Mutations in a minibinder against ribosome maturation factor RimM

The binder covered a broad surface of RimM from an unclassified Caldilineaceae bacterium, made up of strands, loops and short helices in which hydrophobic patches lay among charged side chains. The 63-residue binder spanned this surface with an N-terminal loop, a first helix, a long connecting loop and a second helix. All structures and all changes in binding described here were computed, and none was checked by experiment.

Target sequence: MAPPCPDDHFVVGRVEKPHGIKGEVGIRVITDNHRRFAPRQILHSNLGRSPLTVLSTRRHKQALLVQFVEVRDRTAAESLRGAWLSVPEADVPEPEPGTWWIHDIVGSSVTTDTGLHLGVVTDVAATGANDVWEVRPDPDLGLSQPILLPAIREVVTEVDIPGRSVIVHLLPGLLPK

Starting binder sequence: PEFFFSDTADFTKEEREARRHHPVRIPDEVSPPFESIEALQAYGRELLERRRAADRAEEEAEQ

Predicted complex (target, then binder):
């Protein structure tokens, strides 16, 4: 299976299927930044033609339909089926202070502000508003279910990415029973 | 209804892995639509359980 994009790119979406006969494609949007699909934006594709220049976008049911300058008929659109769309990392600003990449958070060790090792972050559930971090509990805790940490300042008090560590303040009810 | 980004409940495993280059932040407080820490935690549990169930179903269909 082809890789989604080069290591120095960020994925923004995935082409699902052609739409119609004039080259539009339906895109499953992965990025939170809707401007990546605005007219004149340049996207890279791991299949078919690359790069691609957005000509127009429109909503259709629950999908985003995009026409690219370089893709003007169904045959050309078909070559993009299943393609991953990306932008260069250089086009993505560094995270704002107080933000971090998911891939740096996942794998970090989690310790309470009293020194108790809770485990390791295994996933981040993005909810559109607040996130929840899943922690695989340390075996010594005797827990059979993952720990679910609401990612708010009251709970997650420190993040040290060079050290791959996170400090949390346990509130009543945070640990599974 | 207008098109909005939803949570990641219906993403495939590959799509979730591609999103690992997405930034996260730690707001001071729980935000709407969540009214409490407990509500947020419960939603996260449901999302993660739904995600795992979909992954198991996909694996079984491929066998």
């Amino acid at each position: 299976m082809a890789p989604p994009c080069p290591d120095d790119h960020f994925v923004v979406g995935r082409v699902e299927k052609p739409h119609g006969i004039k080259g539009e494609v339906g895109i499953r949007v992965i990025t939170d930044n809707h401007r990546r699909f605005a007219p004149r934006q340049i996207l890279h594709s791991n299949l078919g033609r690359s790069p691609l220049t957005v000509l127009s976008t429109r909503r259709h049911k629950q999908a985003l339909l995009v026409q690219f300058v370089e893709v003007r008929d169904r045959t050309a659109a078909e070559s993009l089926r299943g393609a991953w769309l990306s932008v260069p990392e250089a086009d993505v600003p560094e995270p704002e202070p107080g933000t971090w990449w998911i891939h740096d958070i996942v794998g970090s060790s989690v310790t309470t502000d009293t020194g108790l090792h809770l485990g390791v972050v295994t996933d981040v559930a993005a909810t559109g508003a607040n996130d929840v971090w899943e922690v695989r509990p340390d075996p010594d805790l005797g827990l059979s279910q993952p720990i679910l940490l609401p990612a708010i300042r009251e709970v997650v008090t420190e993040v040290d990415i060079p050290g791959r560590s996170v400090i949390v303040h346990l509130l009543p009810g945070l640990l599974p029973k | 209804p207008e098109f909005f980004f939803s949570d990641t409940a219906d993403f495939t495993k590959e799509e979730r892995e591609a999103r690992r280059h997405h930034p996260v932040r730690i707001p001071d407080e729980v935000s709407p639509p969540f009214e409490s820490i407990e509500a947020l935690q419960a939603y996260g549990r449901e999302l993660l359980e739904r995600r795992r169930a979909a992954d198991r179903a996909e694996e079984e269909a491929e066998q």

Mutations refer to the binder. Each design was built from the best design so far and compared with it, and mutations were carried forward only where stated.

Design 1. With L40M and L48K, both in the second helix, the modelled interface deteriorated. L40 had rested against target N130, V132 and P150; methionine exchanged V132 for I152. L48 had covered target D123, A125 and E134, whereas lysine made only a salt bridge to E134, and binder R52 lost its own bridge to that residue. Nonpolar contact may have been traded for a redundant charge pair, but neither mutation was tested alone.

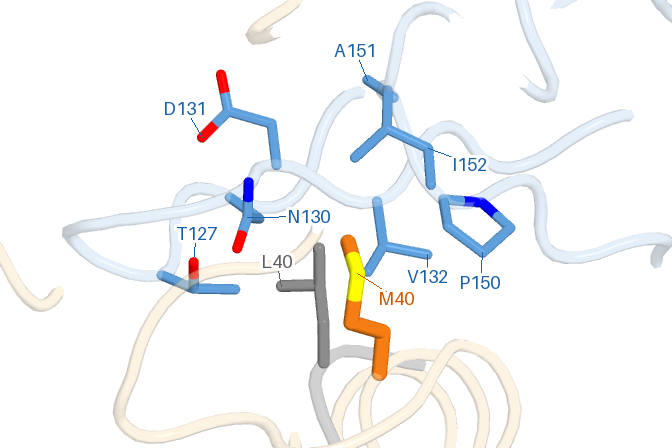
L40M near target N130, V132, P150 and I152, with the old side chain gray, the new one orange and target residues blue. Each close-up shows one of several predicted models, with close polar atoms joined by dashes; the description keeps to bonds found in a majority of the models.

Design 2. F5Y in the N-terminal loop and R20V in the first helix left predicted binding about the same. F5 had lain against target V29, T31, D32 and H34, but tyrosine only grazed H34, which binder F4 now contacted. Valine gave up the contacts of R20 with target I102 and H103 and touched I30 instead. New contacts may have offset the losses.

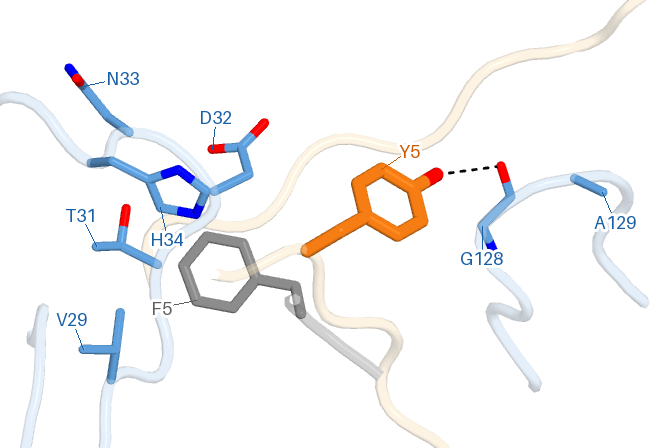
F5Y with target V29, T31, D32 and H34.

Design 3. The pair D7N and Y43H made no clear difference in silico. In the N-terminal loop, asparagine lost the contact that D7 had made with target T127. In the second helix, histidine lay against T127 as tyrosine had, suggesting that a smaller ring could serve there.

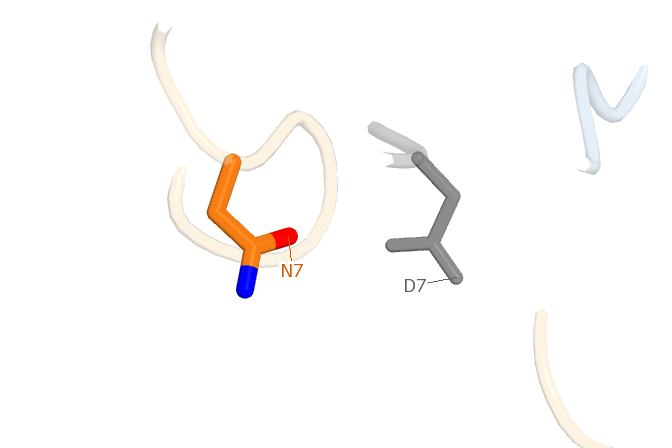
D7N, with the old binder laid onto the new pose and no target residue close enough to be drawn.

Design 4. D10Y, in the N-terminal loop, came out level in the prediction. The backbone hydrogen bond to target R28 survived, and the ring added contact with that arginine. Aromatic rings often pair well with arginine, but this one brought no evident gain.

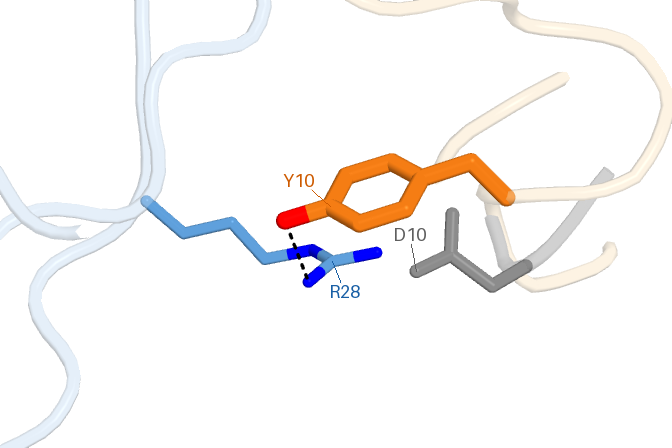
D10Y beside target R28.

Design 5. The design carrying A18M and L40S was expected to be a weaker binder. In the first helix, methionine kept the contacts of A18 with target V11 and W84 and also reached P4. Serine at position 40 hydrogen-bonded to target N130 and still touched P150, but no longer reached V132, and binder E29 lost its backbone bond to N130. A small polar residue plausibly covered this patch less well than leucine, although A18M could also have contributed.

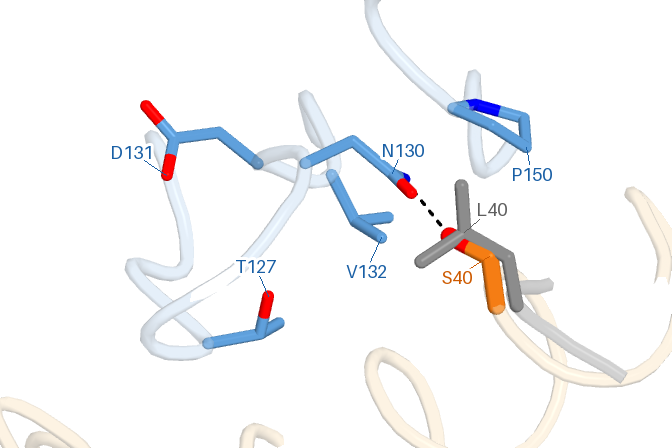
L40S with target N130, V132 and P150.

Design 6. F5E left the modelled interface about as good as before. Glutamate made no lasting contact with the target, abandoning the patch from V29 to H34 that phenylalanine had occupied. That loop contact therefore appeared dispensable.

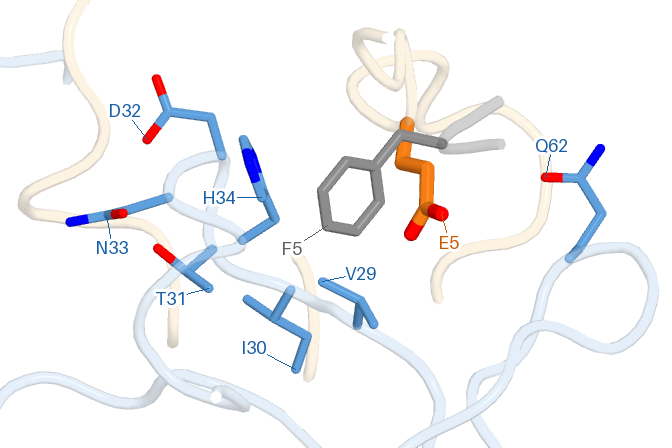
F5E near target V29, T31, D32 and H34.

Design 7. T8F and H21N together gave neither a better nor a poorer predicted binder. Loop residue T8 had only skimmed target A126, and phenylalanine did little more, brushing A126 and G128. At the end of the first helix, asparagine lay against target F10 as histidine had. Neither replacement found a substantial new partner.

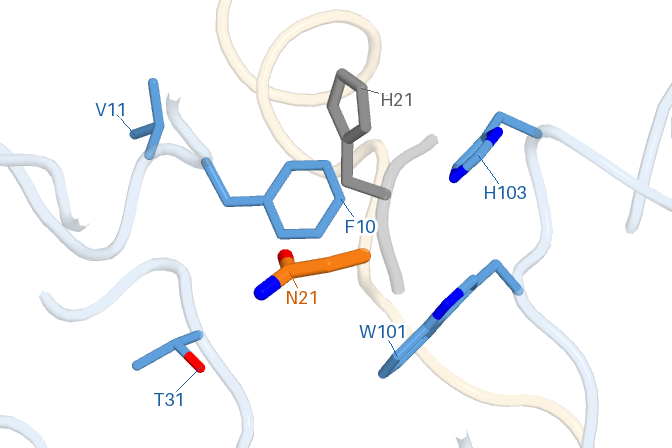
H21N with target F10, V11 and H103.

Design 8. R20K with P23W performed comparably in silico. Lysine kept the positive charge but lost the backbone hydrogen bonding to target H103, and had only faint contact with it and I102. In the connecting loop, tryptophan retained the contact of P23 with target W101 and extended to P93 and P95. The gain and the loss may have cancelled, or both may have mattered little.

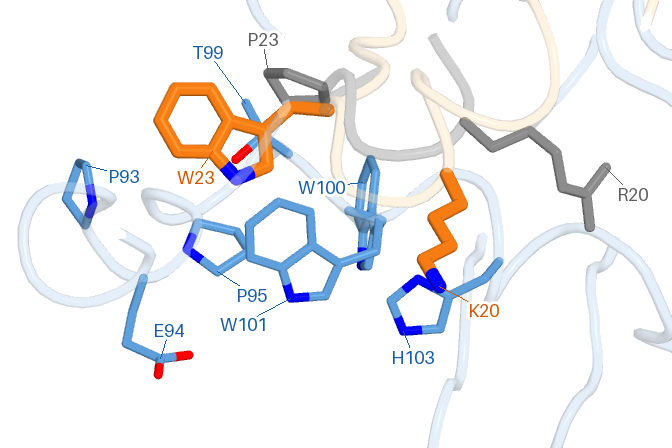
P23W and R20K with target P93, P95, W101 and H103.

Design 9. Predicted binding hardly moved with F11M. The phenylalanine, just before the first helix, had rested on target R28 and I30, while methionine only brushed these and V29. Close aromatic contact was apparently not required there.

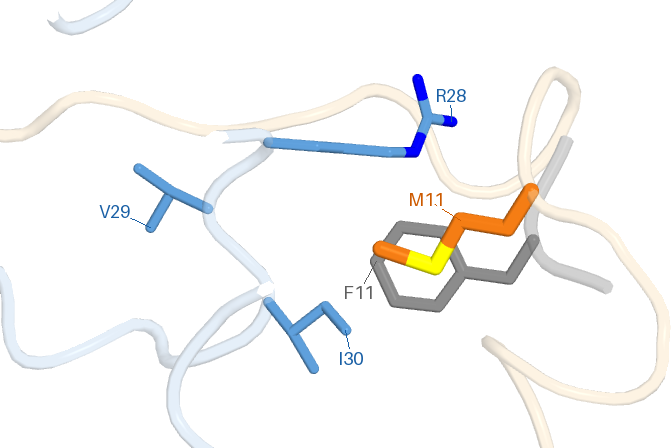
F11M beside target R28, V29 and I30.

Design 10. F5W and E29D finished even with the best design so far in the prediction. Tryptophan left the target patch around D32 and merely grazed G128. In the connecting loop, aspartate preserved the hydrogen bond that E29 had made to target N130, as might be expected of a bond formed by the binder's backbone.

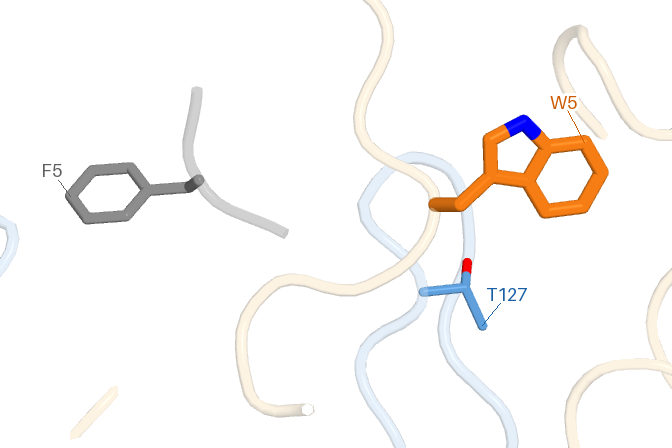
F5W near target T127, with the old binder laid onto the new pose.

Design 11. H21W produced no appreciable change in predicted binding. The larger ring kept the contact with target F10 and added H103, while binder V24 lost contact with target W100. Extra aromatic bulk at the end of the first helix offered no net benefit.

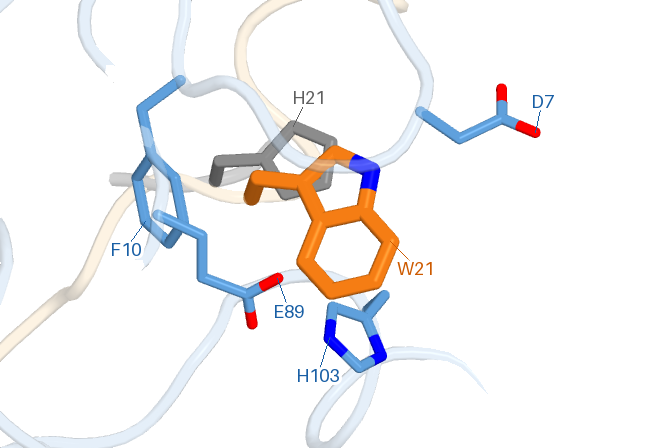
H21W with target D7, F10, E89 and H103.

Design 12. With F11D and R20N, the design was expected to bind about as well as before. Aspartate replaced the ring's contacts with target R28 and I30 by a salt bridge to R28, although binder R19 also came close to that like charge. Asparagine kept the backbone hydrogen bonding to target H103 but lost I102. Both positions seemed to tolerate short polar residues.

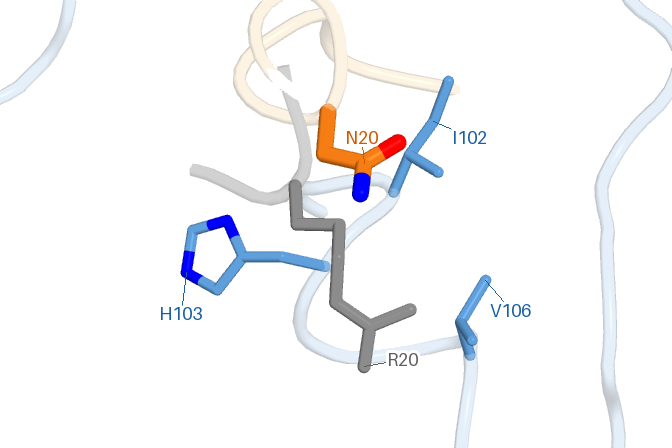
R20N with target I102, H103 and V106.

Design 13. D28V combined with L40Y underperformed in silico. Position 28, in the connecting loop, had only marginal contact with target R153 before and after. Tyrosine at position 40 kept target V132 and P150, lost N130, added L149 and hydrogen-bonded to the backbone of D131 and L149. These contacts did not readily explain the decline. Leucine may simply have fitted best, since methionine, serine and tyrosine all appeared in poorer predicted binders, though always with a second mutation.

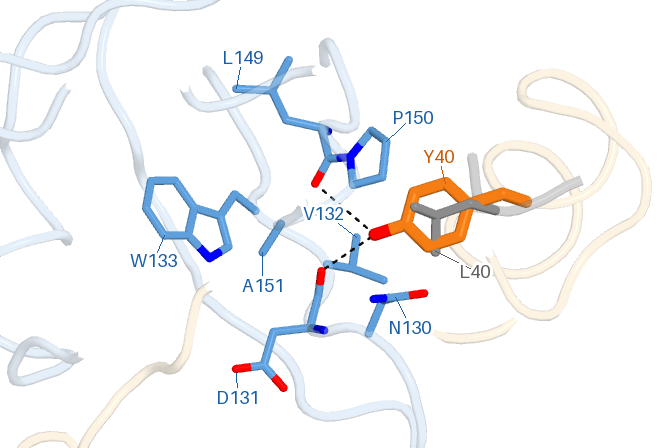
L40Y with target D131, V132, L149 and P150, with the old binder laid onto the new pose.

Design 14. D7T and D28N had little effect on the prediction. Threonine, like asparagine earlier, lost the contact of D7 with target T127. Asparagine at position 28 stayed at the fringe of target I152, R153 and E154. Neither negative charge appeared necessary.

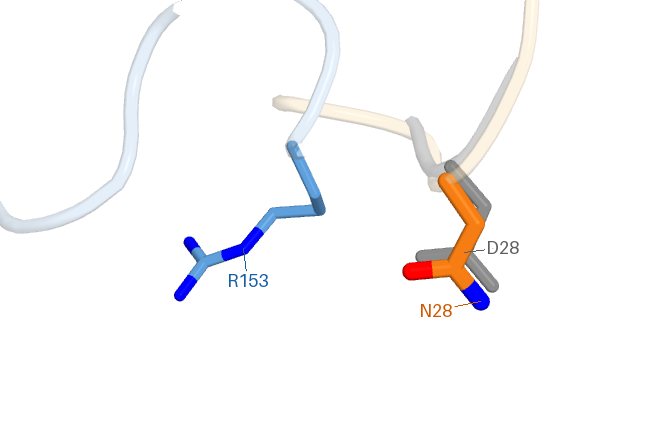
D28N near target R153.

Design 15. F11Y gave an equivalent predicted binder. Tyrosine stayed against target R28 and hydrogen-bonded to the backbone of V29, but lost I30. Taken with the methionine and aspartate variants, this suggested that position 11 had little preference in side chain.

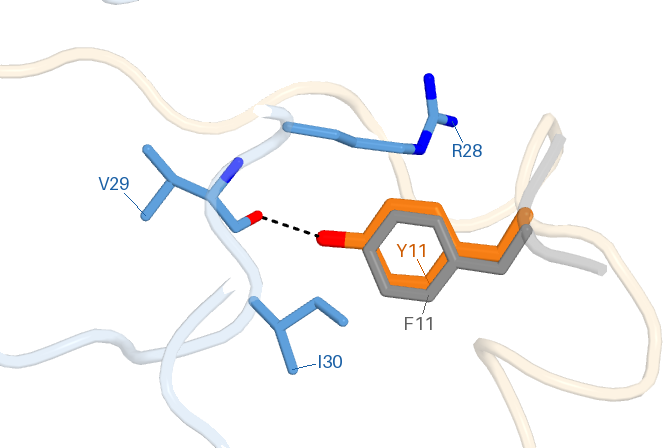
F11Y with target R28, V29 and I30.

Design 16. H21K and V24T came out ahead in the prediction, and both were carried forward. Lysine kept the contact with target F10 and added a salt bridge to E89 and hydrogen bonds to the backbone of target D7 and H9, which neither asparagine nor tryptophan had made. In the connecting loop, V24 had lain against target W100 and I102. Threonine retained I102 and the backbone bond to W100, and now touched W133 and hydrogen-bonded to it and D131. Being similar to valine in shape, it probably fitted the same space while satisfying nearby polar groups. The contribution of each mutation could not be separated.

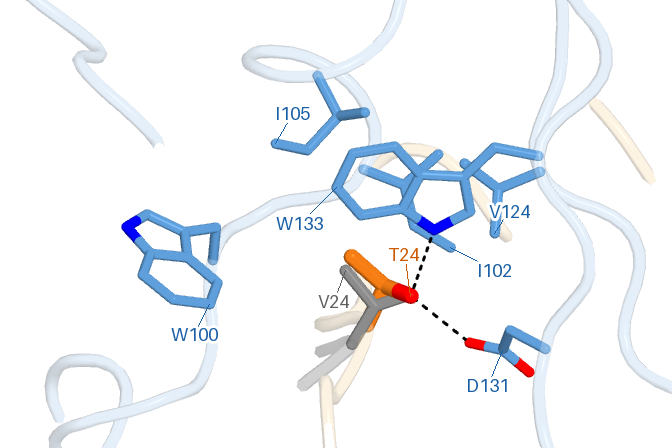
V24T with target W100, I102, D131 and W133.

Design 17. With I37V and R51W in the second helix, the modelled interface improved, and both mutations were retained. The shorter valine kept target P150 and L171 but lost I152. R51 had formed salt bridges to target D123 and E134, whereas tryptophan lay against A125. Binder L48 also gained contact with A125, and binder Q41 with target L148. Covering this nonpolar surface may have been worth more than exposed salt bridges, which compete with water, but neither mutation could be credited alone.

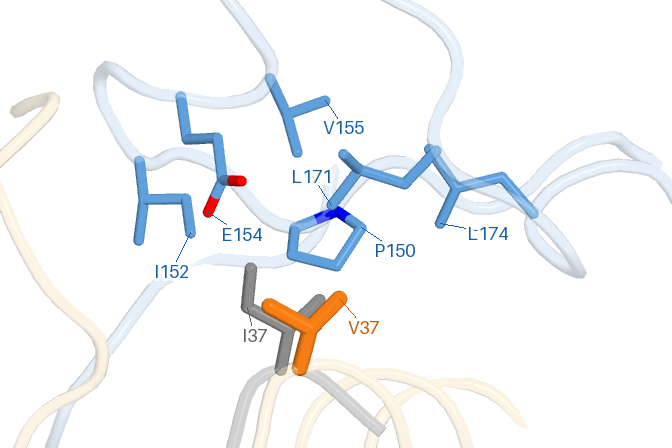
I37V with target P150, I152 and L171.

Design 18. R20L neither outperformed nor underperformed in silico. By this stage R20 touched target I102, H103 and V106, hydrogen-bonded to the backbone of T122 and formed a salt bridge with D123. Leucine kept only the backbone bond to H103. As the valine, lysine and asparagine variants had suggested, the arginine seemed to contribute less than its contacts implied.

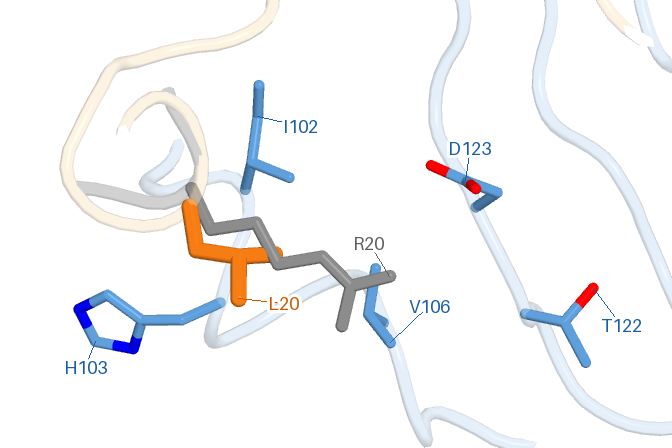
R20L with target I102, H103, V106, T122 and D123.

Design 19. S6P, in the N-terminal loop, yielded a better predicted binder and was kept. Serine had only skimmed target A126 and G128, whereas proline formed a backbone-to-backbone hydrogen bond with G128, necessarily through its carbonyl. Binder D10 also gained a salt bridge to target R28, and binder L47 and W51 gained contact with target A125 and D123, respectively. Proline restricts the backbone and may have held the loop in a shape suited to the target.

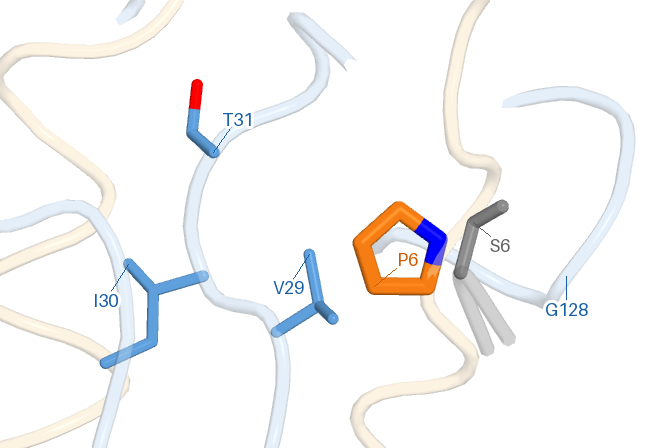
S6P with target V29, I30, T31 and G128.

Design 19 was the best overall, carrying S6P, H21K, V24T, I37V and R51W. It was expected to be a far stronger binder than the starting design, and its interface was predicted with confidence.

Final binder sequence: PEFFFPDTADFTKEEREARRKHPTRIPDEVSPPFESVEALQAYGRELLERWRAADRAEEEAEQ

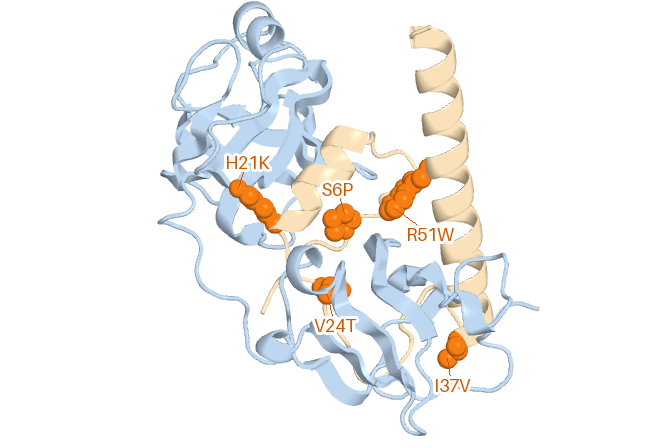
The final complex, with the target pale blue, the binder pale orange and the side chains that differ from the start as orange spheres.

For this target, the predictions favored nonpolar cover from the second helix: leucine at binder position 40 against target V132 and P150, valine at 37 against P150 and L171, and leucine at 48 and tryptophan at 51 along the strand from D123 to A125 and neighboring E134. They also favored a long, positively charged residue at binder position 21 to reach target E89, a small hydroxyl-bearing residue at 24 for target D131 and W133, and proline at 6 beside target G128. Of these, only the proline was tested alone. Binder F4 against the target patch around H34, E15 paired with target R14 and R28, and I26 against target W100, W133 and I152 also carried the final modelled interface, but were never varied.

The predictions argued against replacing L40 and, less firmly, against lysine at 48 or methionine at 18, each seen only alongside a change at 40. They showed little to gain from the substitutions tried at binder positions 5, 7, 10, 11 and 20, where added bulk or altered charge left expected binding much the same.